# Reading a minibinder interface through its substitutions

The starting design is a 64-residue minibinder with three helices, modelled against a winged helix-turn-helix domain-containing protein from Providencia. All structures are computer models, and all binding effects are predicted from them rather than measured.

Target: MTDLPTVQNLMDNIDYNEKESMILLSGNVVYNPLKRTLSREKNVVNLSENESCLLKLLLIKTNSKREVMYEIWEKRGTIVTESSYYKLVRQLRQSFKKVDSMKI

Starting design: MSDKELLIKEGKKALKYLKREAKKSKRAAYLYKKLKKLVKQAETNPDNDEIFFKLIKFLVMVPN

Binder helix 3 supplies most of the contacts. Its F53, I56 and V60 cover a largely nonpolar target surface that includes L58, V68, Y85, V89, L92 and F96. Salt bridges flank this patch: binder D3 to target R90, binder E10 to target R93 and K97, and binder D49 to target K65.

Every substitution is made in the binder, and each variant is compared with its parent, the best design so far.

## Variant 1

In helix 3, K57 rests against target L58 and hydrogen-bonds to the backbone of target T62. Could K to Q at position 57 give the binder a tighter hold?

Result: No, a looser hold is predicted, and the start remains the parent. The variant cannot be placed reliably on the target. Glutamine is shorter and uncharged, so it may struggle to replace lysine's contacts.

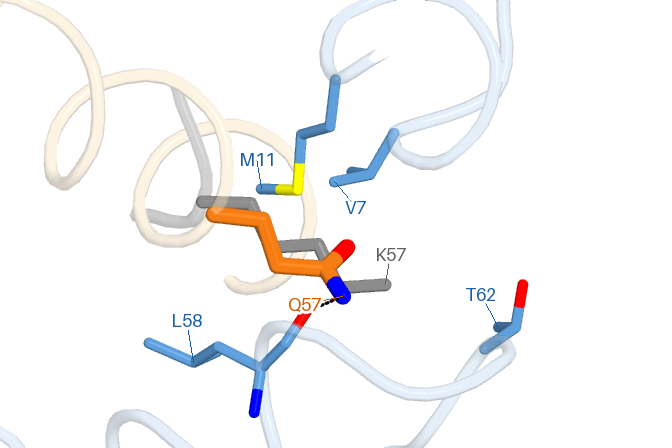
K to Q at position 57 near target L58 and T62, with the old side chain gray, the new one orange and target residues blue. These views use one predicted model apiece and draw its polar contacts as dashes; the text goes by what most predictions agree on, which may be fewer bonds.

## Variant 2

R27, in helix 2, only grazes target D3 and S26. Does R to N at position 27 help, hurt or leave binding unchanged?

Result: It helps predicted binding, and this variant becomes the parent. N27 hydrogen-bonds to the backbone of target L4, and the binder shifts, bringing its K4 against target Y86. A short amide may anchor this edge better than a long, mobile arginine, though the shift could also contribute.

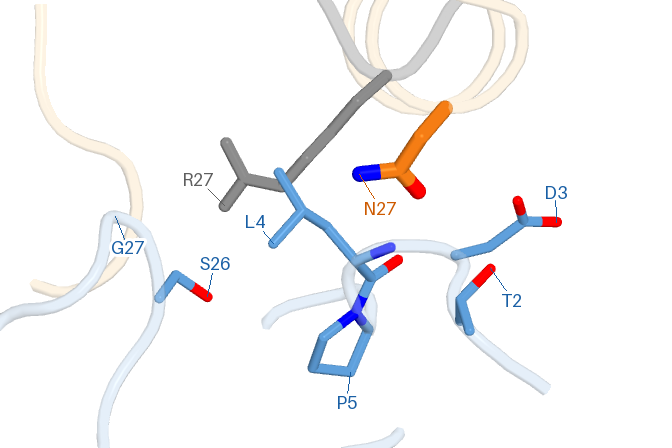
R to N at position 27, with target D3, L4, P5 and S26.

## Variant 3

V60, in helix 3, nestles among target L58, L92 and F96. Does V to Y at position 60 weaken the interaction?

Result: Yes, the predicted interaction is much weaker, so the parent stays. No dependable bound arrangement emerges. Tyrosine's ring is probably too large for this hollow, and its hydroxyl is a poor match for nonpolar walls.

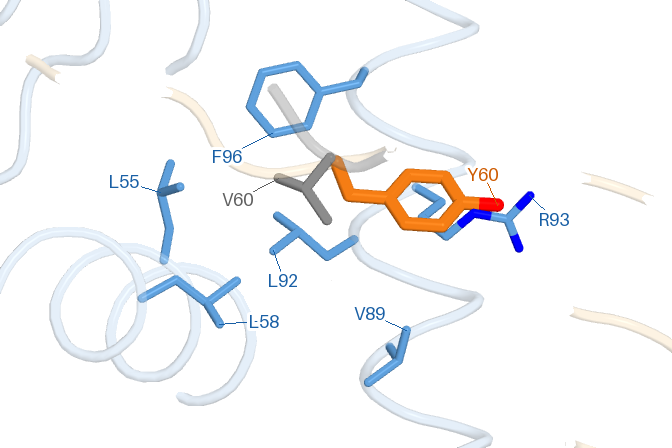
Y in place of V at position 60, overlaid on the parent's pose, with target L58, L92 and F96.

## Variant 4

K4, in helix 1, lies against target Y86. Does K to R at position 4 lose or gain affinity?

Result: It gains predicted affinity and is carried forward. R4 keeps the Y86 contact and adds a salt bridge to target E82. Arginine's broad, flat charged group can serve both an aromatic ring and a carboxylate, which apparently outweighs repulsion from nearby target K65.

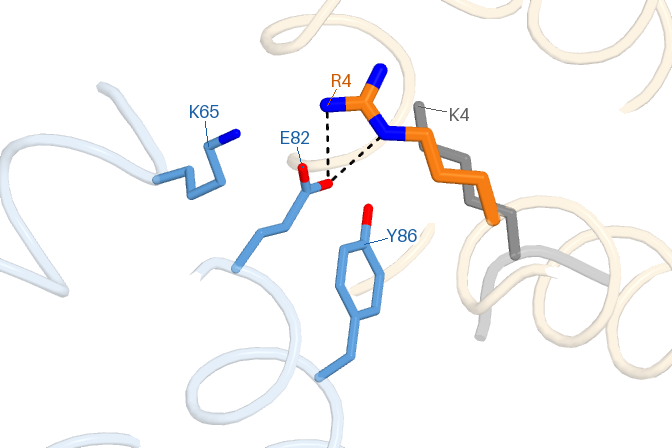
K to R at position 4, with target K65, E82 and Y86.

## Variant 5

Binder N27 now hydrogen-bonds to the backbone of target P5, M61 touches target L10, and loop residue P63 brushes target D100. Could N to D at position 27, M to S at position 61 and P to M at position 63 together tighten the hold?

Result: No, the predicted hold is far looser, and the parent is kept. The model finds no trustworthy placement. Aspartate lacks asparagine's side-chain hydrogen-bond donor, serine offers little nonpolar surface, and methionine frees the loop, but their effects cannot be separated.

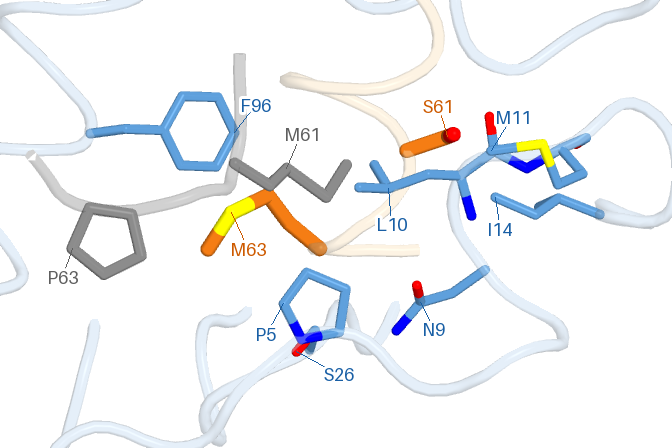
M to S at position 61 and P to M at position 63, overlaid on the parent's pose, with target L10, M11 and F96.

## Variant 6

Binder P63 makes only glancing contact with target D100. How does P to Q at position 63 rate on its own: helpful, harmful or neutral?

Result: Harmful, by prediction, so proline stays. Q63 reaches target F96, and the backbone of binder M61 hydrogen-bonds to target S26. These gains do not explain the decline; proline's stiffening of the loop may matter more.

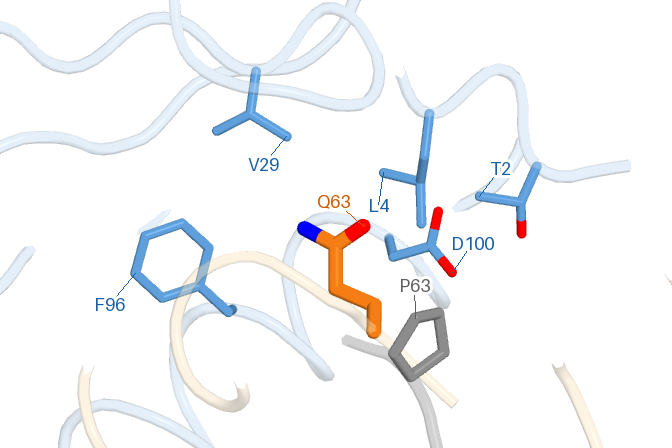
P to Q at position 63, with target F96 and D100.

## Variant 7

L31, in helix 2, leans on target P5. Does L to I at position 31 weaken the interaction?

Result: Yes, it weakens the modelled interaction and is dropped. I31 meets target V7 instead. Isoleucine branches closer to the backbone, which may suit this helical position less well, but the contacts give no clear reason.

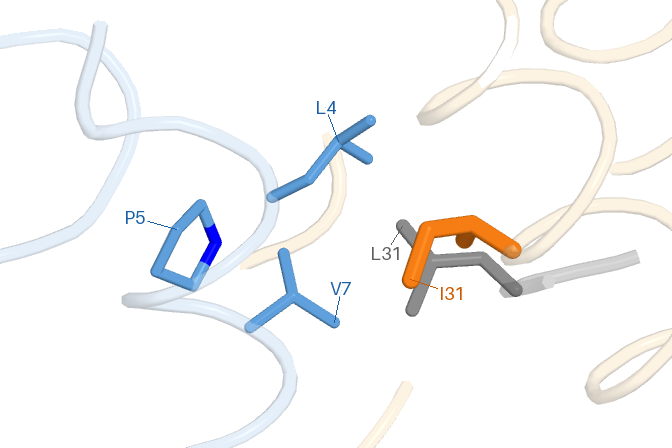
L to I at position 31, with target L4, P5 and V7.

## Variant 8

F58, in helix 3, sits against target M11. Is affinity lost or gained with F to W at position 58?

Result: Predicted affinity is lost, so phenylalanine stays. W58 touches target V7 as well as M11, and binder Y30 and K57 pick up contacts with target Q8 and L10, respectively. The larger ring may force a less favorable fit despite touching more.

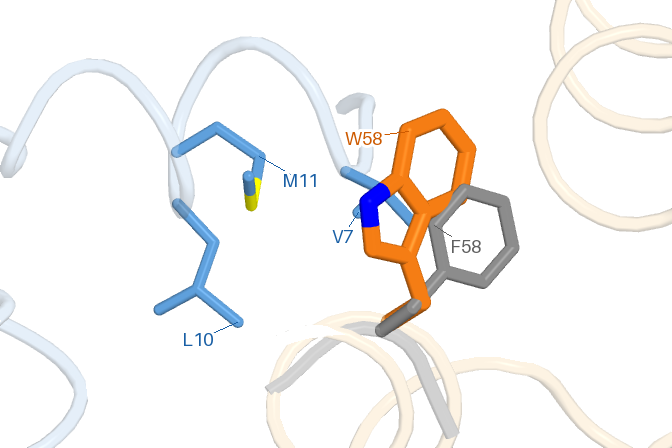
F to W at position 58, with target V7, L10 and M11.

## Variant 9

Binder R4 engages target E82 and Y86, L18 in helix 1 touches target L4, and F53 spans target L58, N63, S64, K65 and V68. Could R to Y at position 4, L to I at position 18 and F to E at position 53 improve the grip?

Result: No, a much looser grip is predicted, and the parent stands. Y4 and I18 make no lasting target contact, and binder D3 loses its bridge to target R90. E53 hydrogen-bonds to target N63 but leaves L58 and V68. Lost charge pairs and lost nonpolar cover could both contribute.

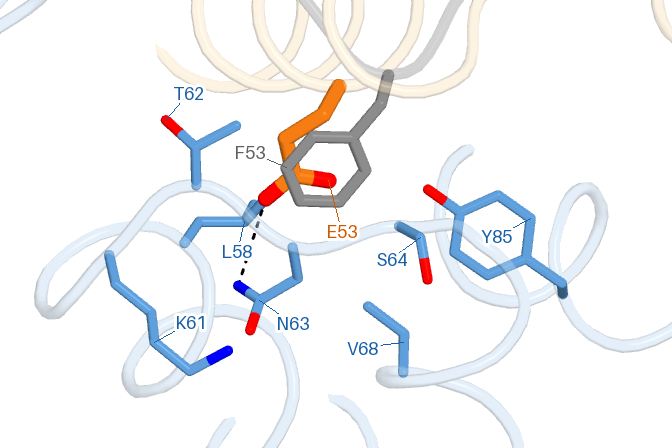
F to E at position 53, with target L58, T62, N63 and V68.

## Variant 10

E10, in helix 1, forms a salt bridge with target R93. Is E to A at position 10 a help, a hindrance or neutral?

Result: It greatly hinders predicted binding, so glutamate is retained. A10 hardly reaches R93, and binder I56 loses touch with target L58. As a lone substitution, this is good evidence that the charge pair matters.

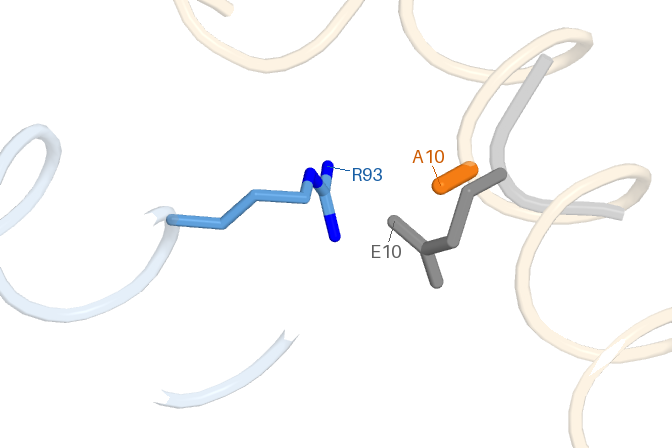
E to A at position 10, with target R93.

## Variant 11

Y30, in helix 2, contacts target V7. Does Y to W at position 30 weaken the interaction?

Result: No, the predicted interaction is essentially unaffected, and the parent is unchanged. W30 only skims target P5, T6 and N9, suggesting that this edge position contributes little with either ring.

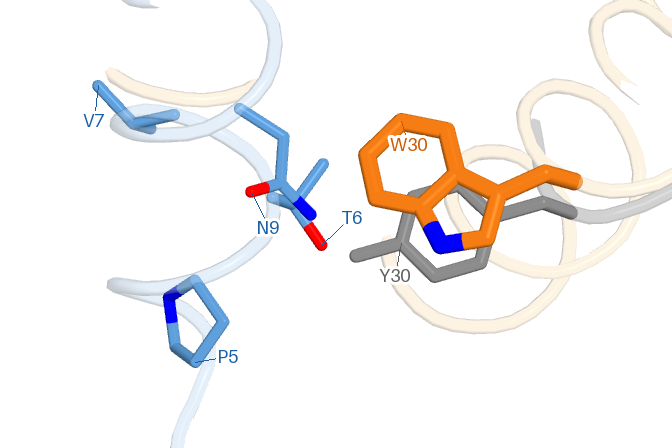
Y to W at position 30, with target P5, T6, V7 and N9.

## Variant 12

In helix 1, L7 grazes target Y86 and E21 touches target L4; binder F53 covers the patch around target L58 and V68. Do L to F at position 7, E to L at position 21 and F to Y at position 53 together lose or gain affinity?

Result: Neither gain nor loss is predicted, so none is kept. F7 meets target Y86, V89 and R90, while L21 still touches target L4. However, Y53 misses target V68, and binder R4 leaves target Y86. The gains and losses may cancel.

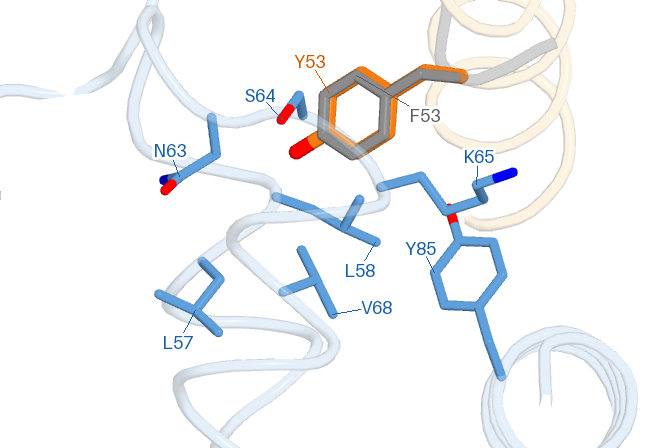
F to Y at position 53, with target L58, N63, K65 and V68.

## Variant 13

Binder V60 occupies the hollow lined by target L58, L92 and F96. Could V to I at position 60 tighten the hold?

Result: No, the predicted hold stays similar, and valine remains. I60 touches the same residues. The hollow seems to accommodate one extra carbon, though not tyrosine's ring.

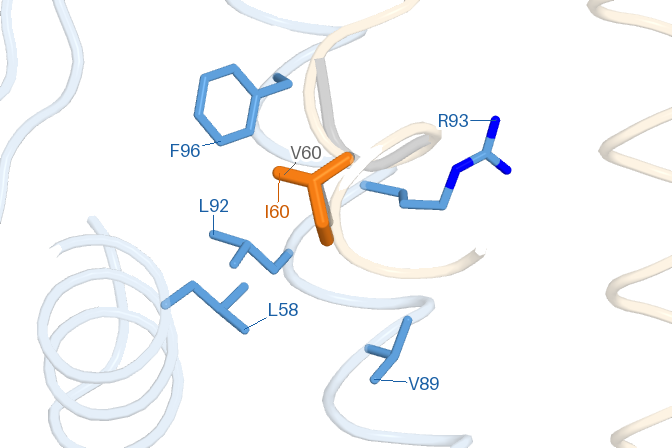
V to I at position 60, with target L58, L92 and F96.

## Variant 14

Binder D3 touches target Y86 and pairs with R90, binder L18 meets target L4, and binder F53 lies over target L58 and V68. Do D to M at position 3, L to F at position 18 and F to K at position 53 help, hurt or change nothing?

Result: They hurt predicted binding badly and are discarded. The variant has no convincing docked position. Removing an acid from a salt bridge and putting lysine beside target K65 are plausible causes, but no substitution is isolated.

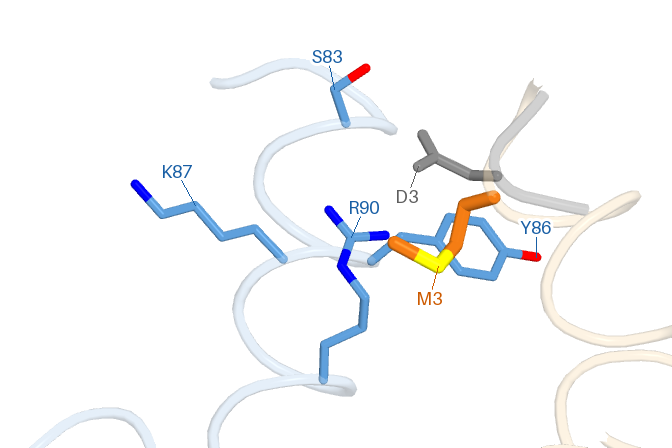
M in place of D at position 3, overlaid on the parent's pose, with target S83, Y86 and R90.

## Variant 15

Binder L31 touches target P5, T44 in helix 2 has no regular target partner, and F53 rests on target L58 and N63 through K65, plus V68. Do L to K at position 31, T to K at position 44 and F to Y at position 53 weaken the interaction?

Result: No, the predicted interaction tightens, and all three enter the parent. K31 hydrogen-bonds to target S26, K44 remains unengaged, and Y53 preserves phenylalanine's contacts. The new hydrogen bond may help, but credit belongs to the set, especially as Y53 also appears in the neutral variant 12.

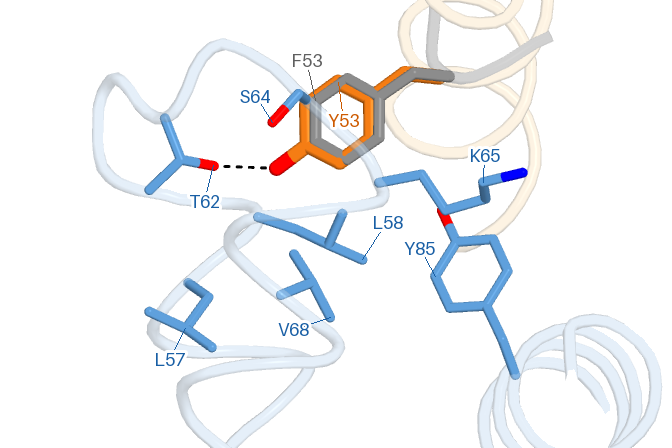
F to Y at position 53, with target L58, S64, K65 and V68.

## Variant 16

Binder L7 just brushes target Y86. Does L to M at position 7 lose or gain affinity?

Result: Neither, according to the prediction, so leucine stays. M7 reaches target Y86 and V89, but binder I56 and K57 lose, respectively, a contact and a backbone hydrogen bond with target L58. As in variant 12, more contact here seems to be offset elsewhere.

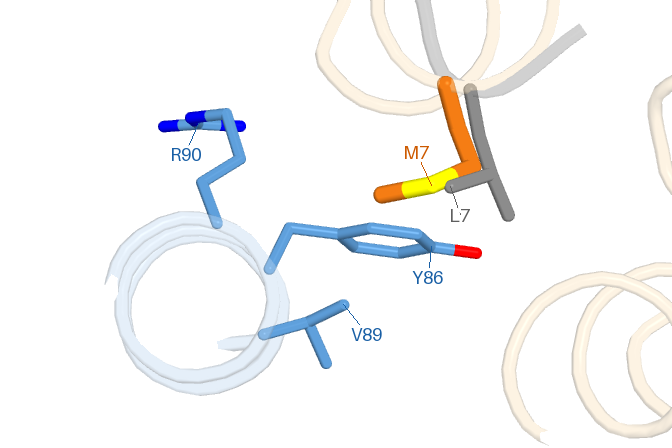
L to M at position 7, with target Y86, V89 and R90.

## Variant 17

Binder R4 engages target E82 and Y86, Y17 in helix 1 has no consistent target contact, and L59 in helix 3 lies along target R93. Could R to M at position 4, Y to T at position 17 and L to F at position 59 strengthen the hold?

Result: No, the predicted hold is far looser, and the parent remains. M4 and T17 find no stable partner. F59 touches target R93 and hydrogen-bonds to it through the backbone, but binder D3 and E10 lose their bridges to target R90 and R93. Losing helix 1's charge pairs is a likely cause, though no single substitution can be blamed.

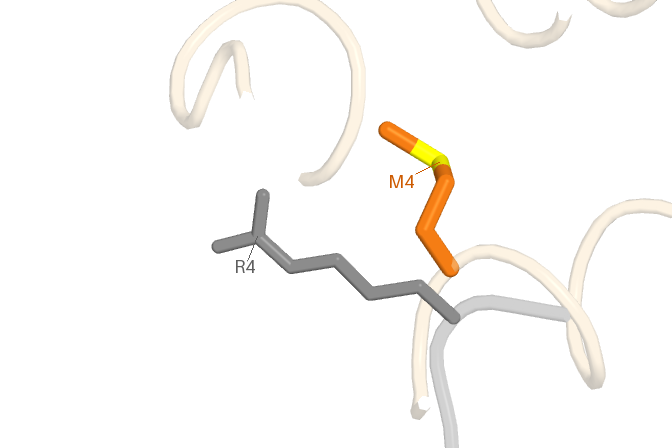
R to M at position 4, with the parent overlaid on the new pose and no target residue near enough to draw.

## Variant 18

M61, in helix 3, now touches target L25, L59 and F96. Does M to L at position 61 help, hurt or leave binding unchanged?

Result: It helps predicted binding and is kept. L61 retains only target L59, while binder P63 moves from target D100 to S26. The contacts do not explain the gain; leucine's lower flexibility may make it easier to settle into place.

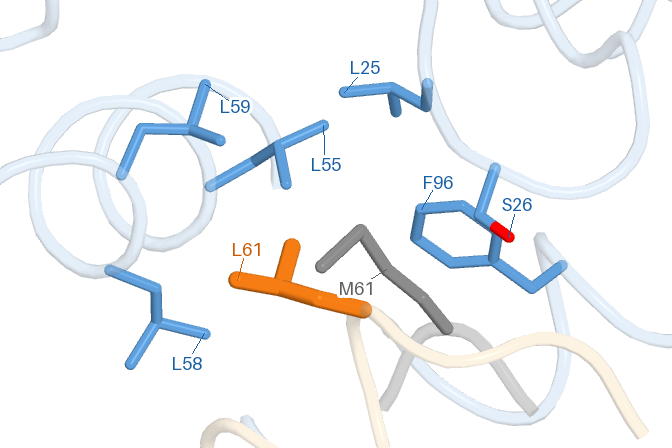
M to L at position 61, with target L25, L59 and F96.

## The final design

Variant 18 is the best overall, with a confidently modelled interface and far better predicted binding than the start. It carries R4, N27, K31, K44, Y53 and L61.

Final design: MSDRELLIKEGKKALKYLKREAKKSKNAAYKYKKLKKLVKQAEKNPDNDEIFYKLIKFLVLVPN

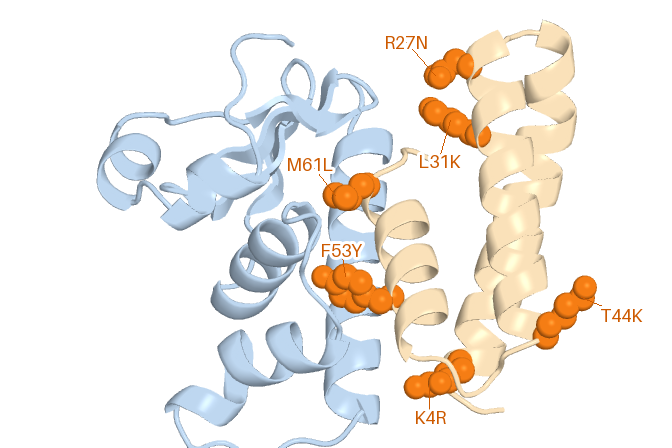
The final complex, with the target pale blue, the binder pale orange and side chains that differ from the start as orange spheres.

## What this target wants

The predictions favor a nonpolar core on binder helix 3. Position 60 takes valine or isoleucine against target L58, L92 and F96. Position 53 suits phenylalanine or tyrosine over target L58 and V68, and leucine is preferred to methionine at 61. Binder I56 sits centrally and D49 pairs with target K65, though neither is varied here.

Around that core, the models favor complementary charges: binder E10 for target R93, R4 for target E82 and Y86, and probably D3 for target R90. They also prefer binder K57 and N27, which hydrogen-bond to the target backbone, and proline at 63.

The predictions discourage tyrosine at 60, tryptophan at 58, isoleucine at 31 and removal of helix 1's salt bridges. Charge at 53 is suspect too, although it appears only in combinations. Extra contacts alone do not reliably improve predicted binding.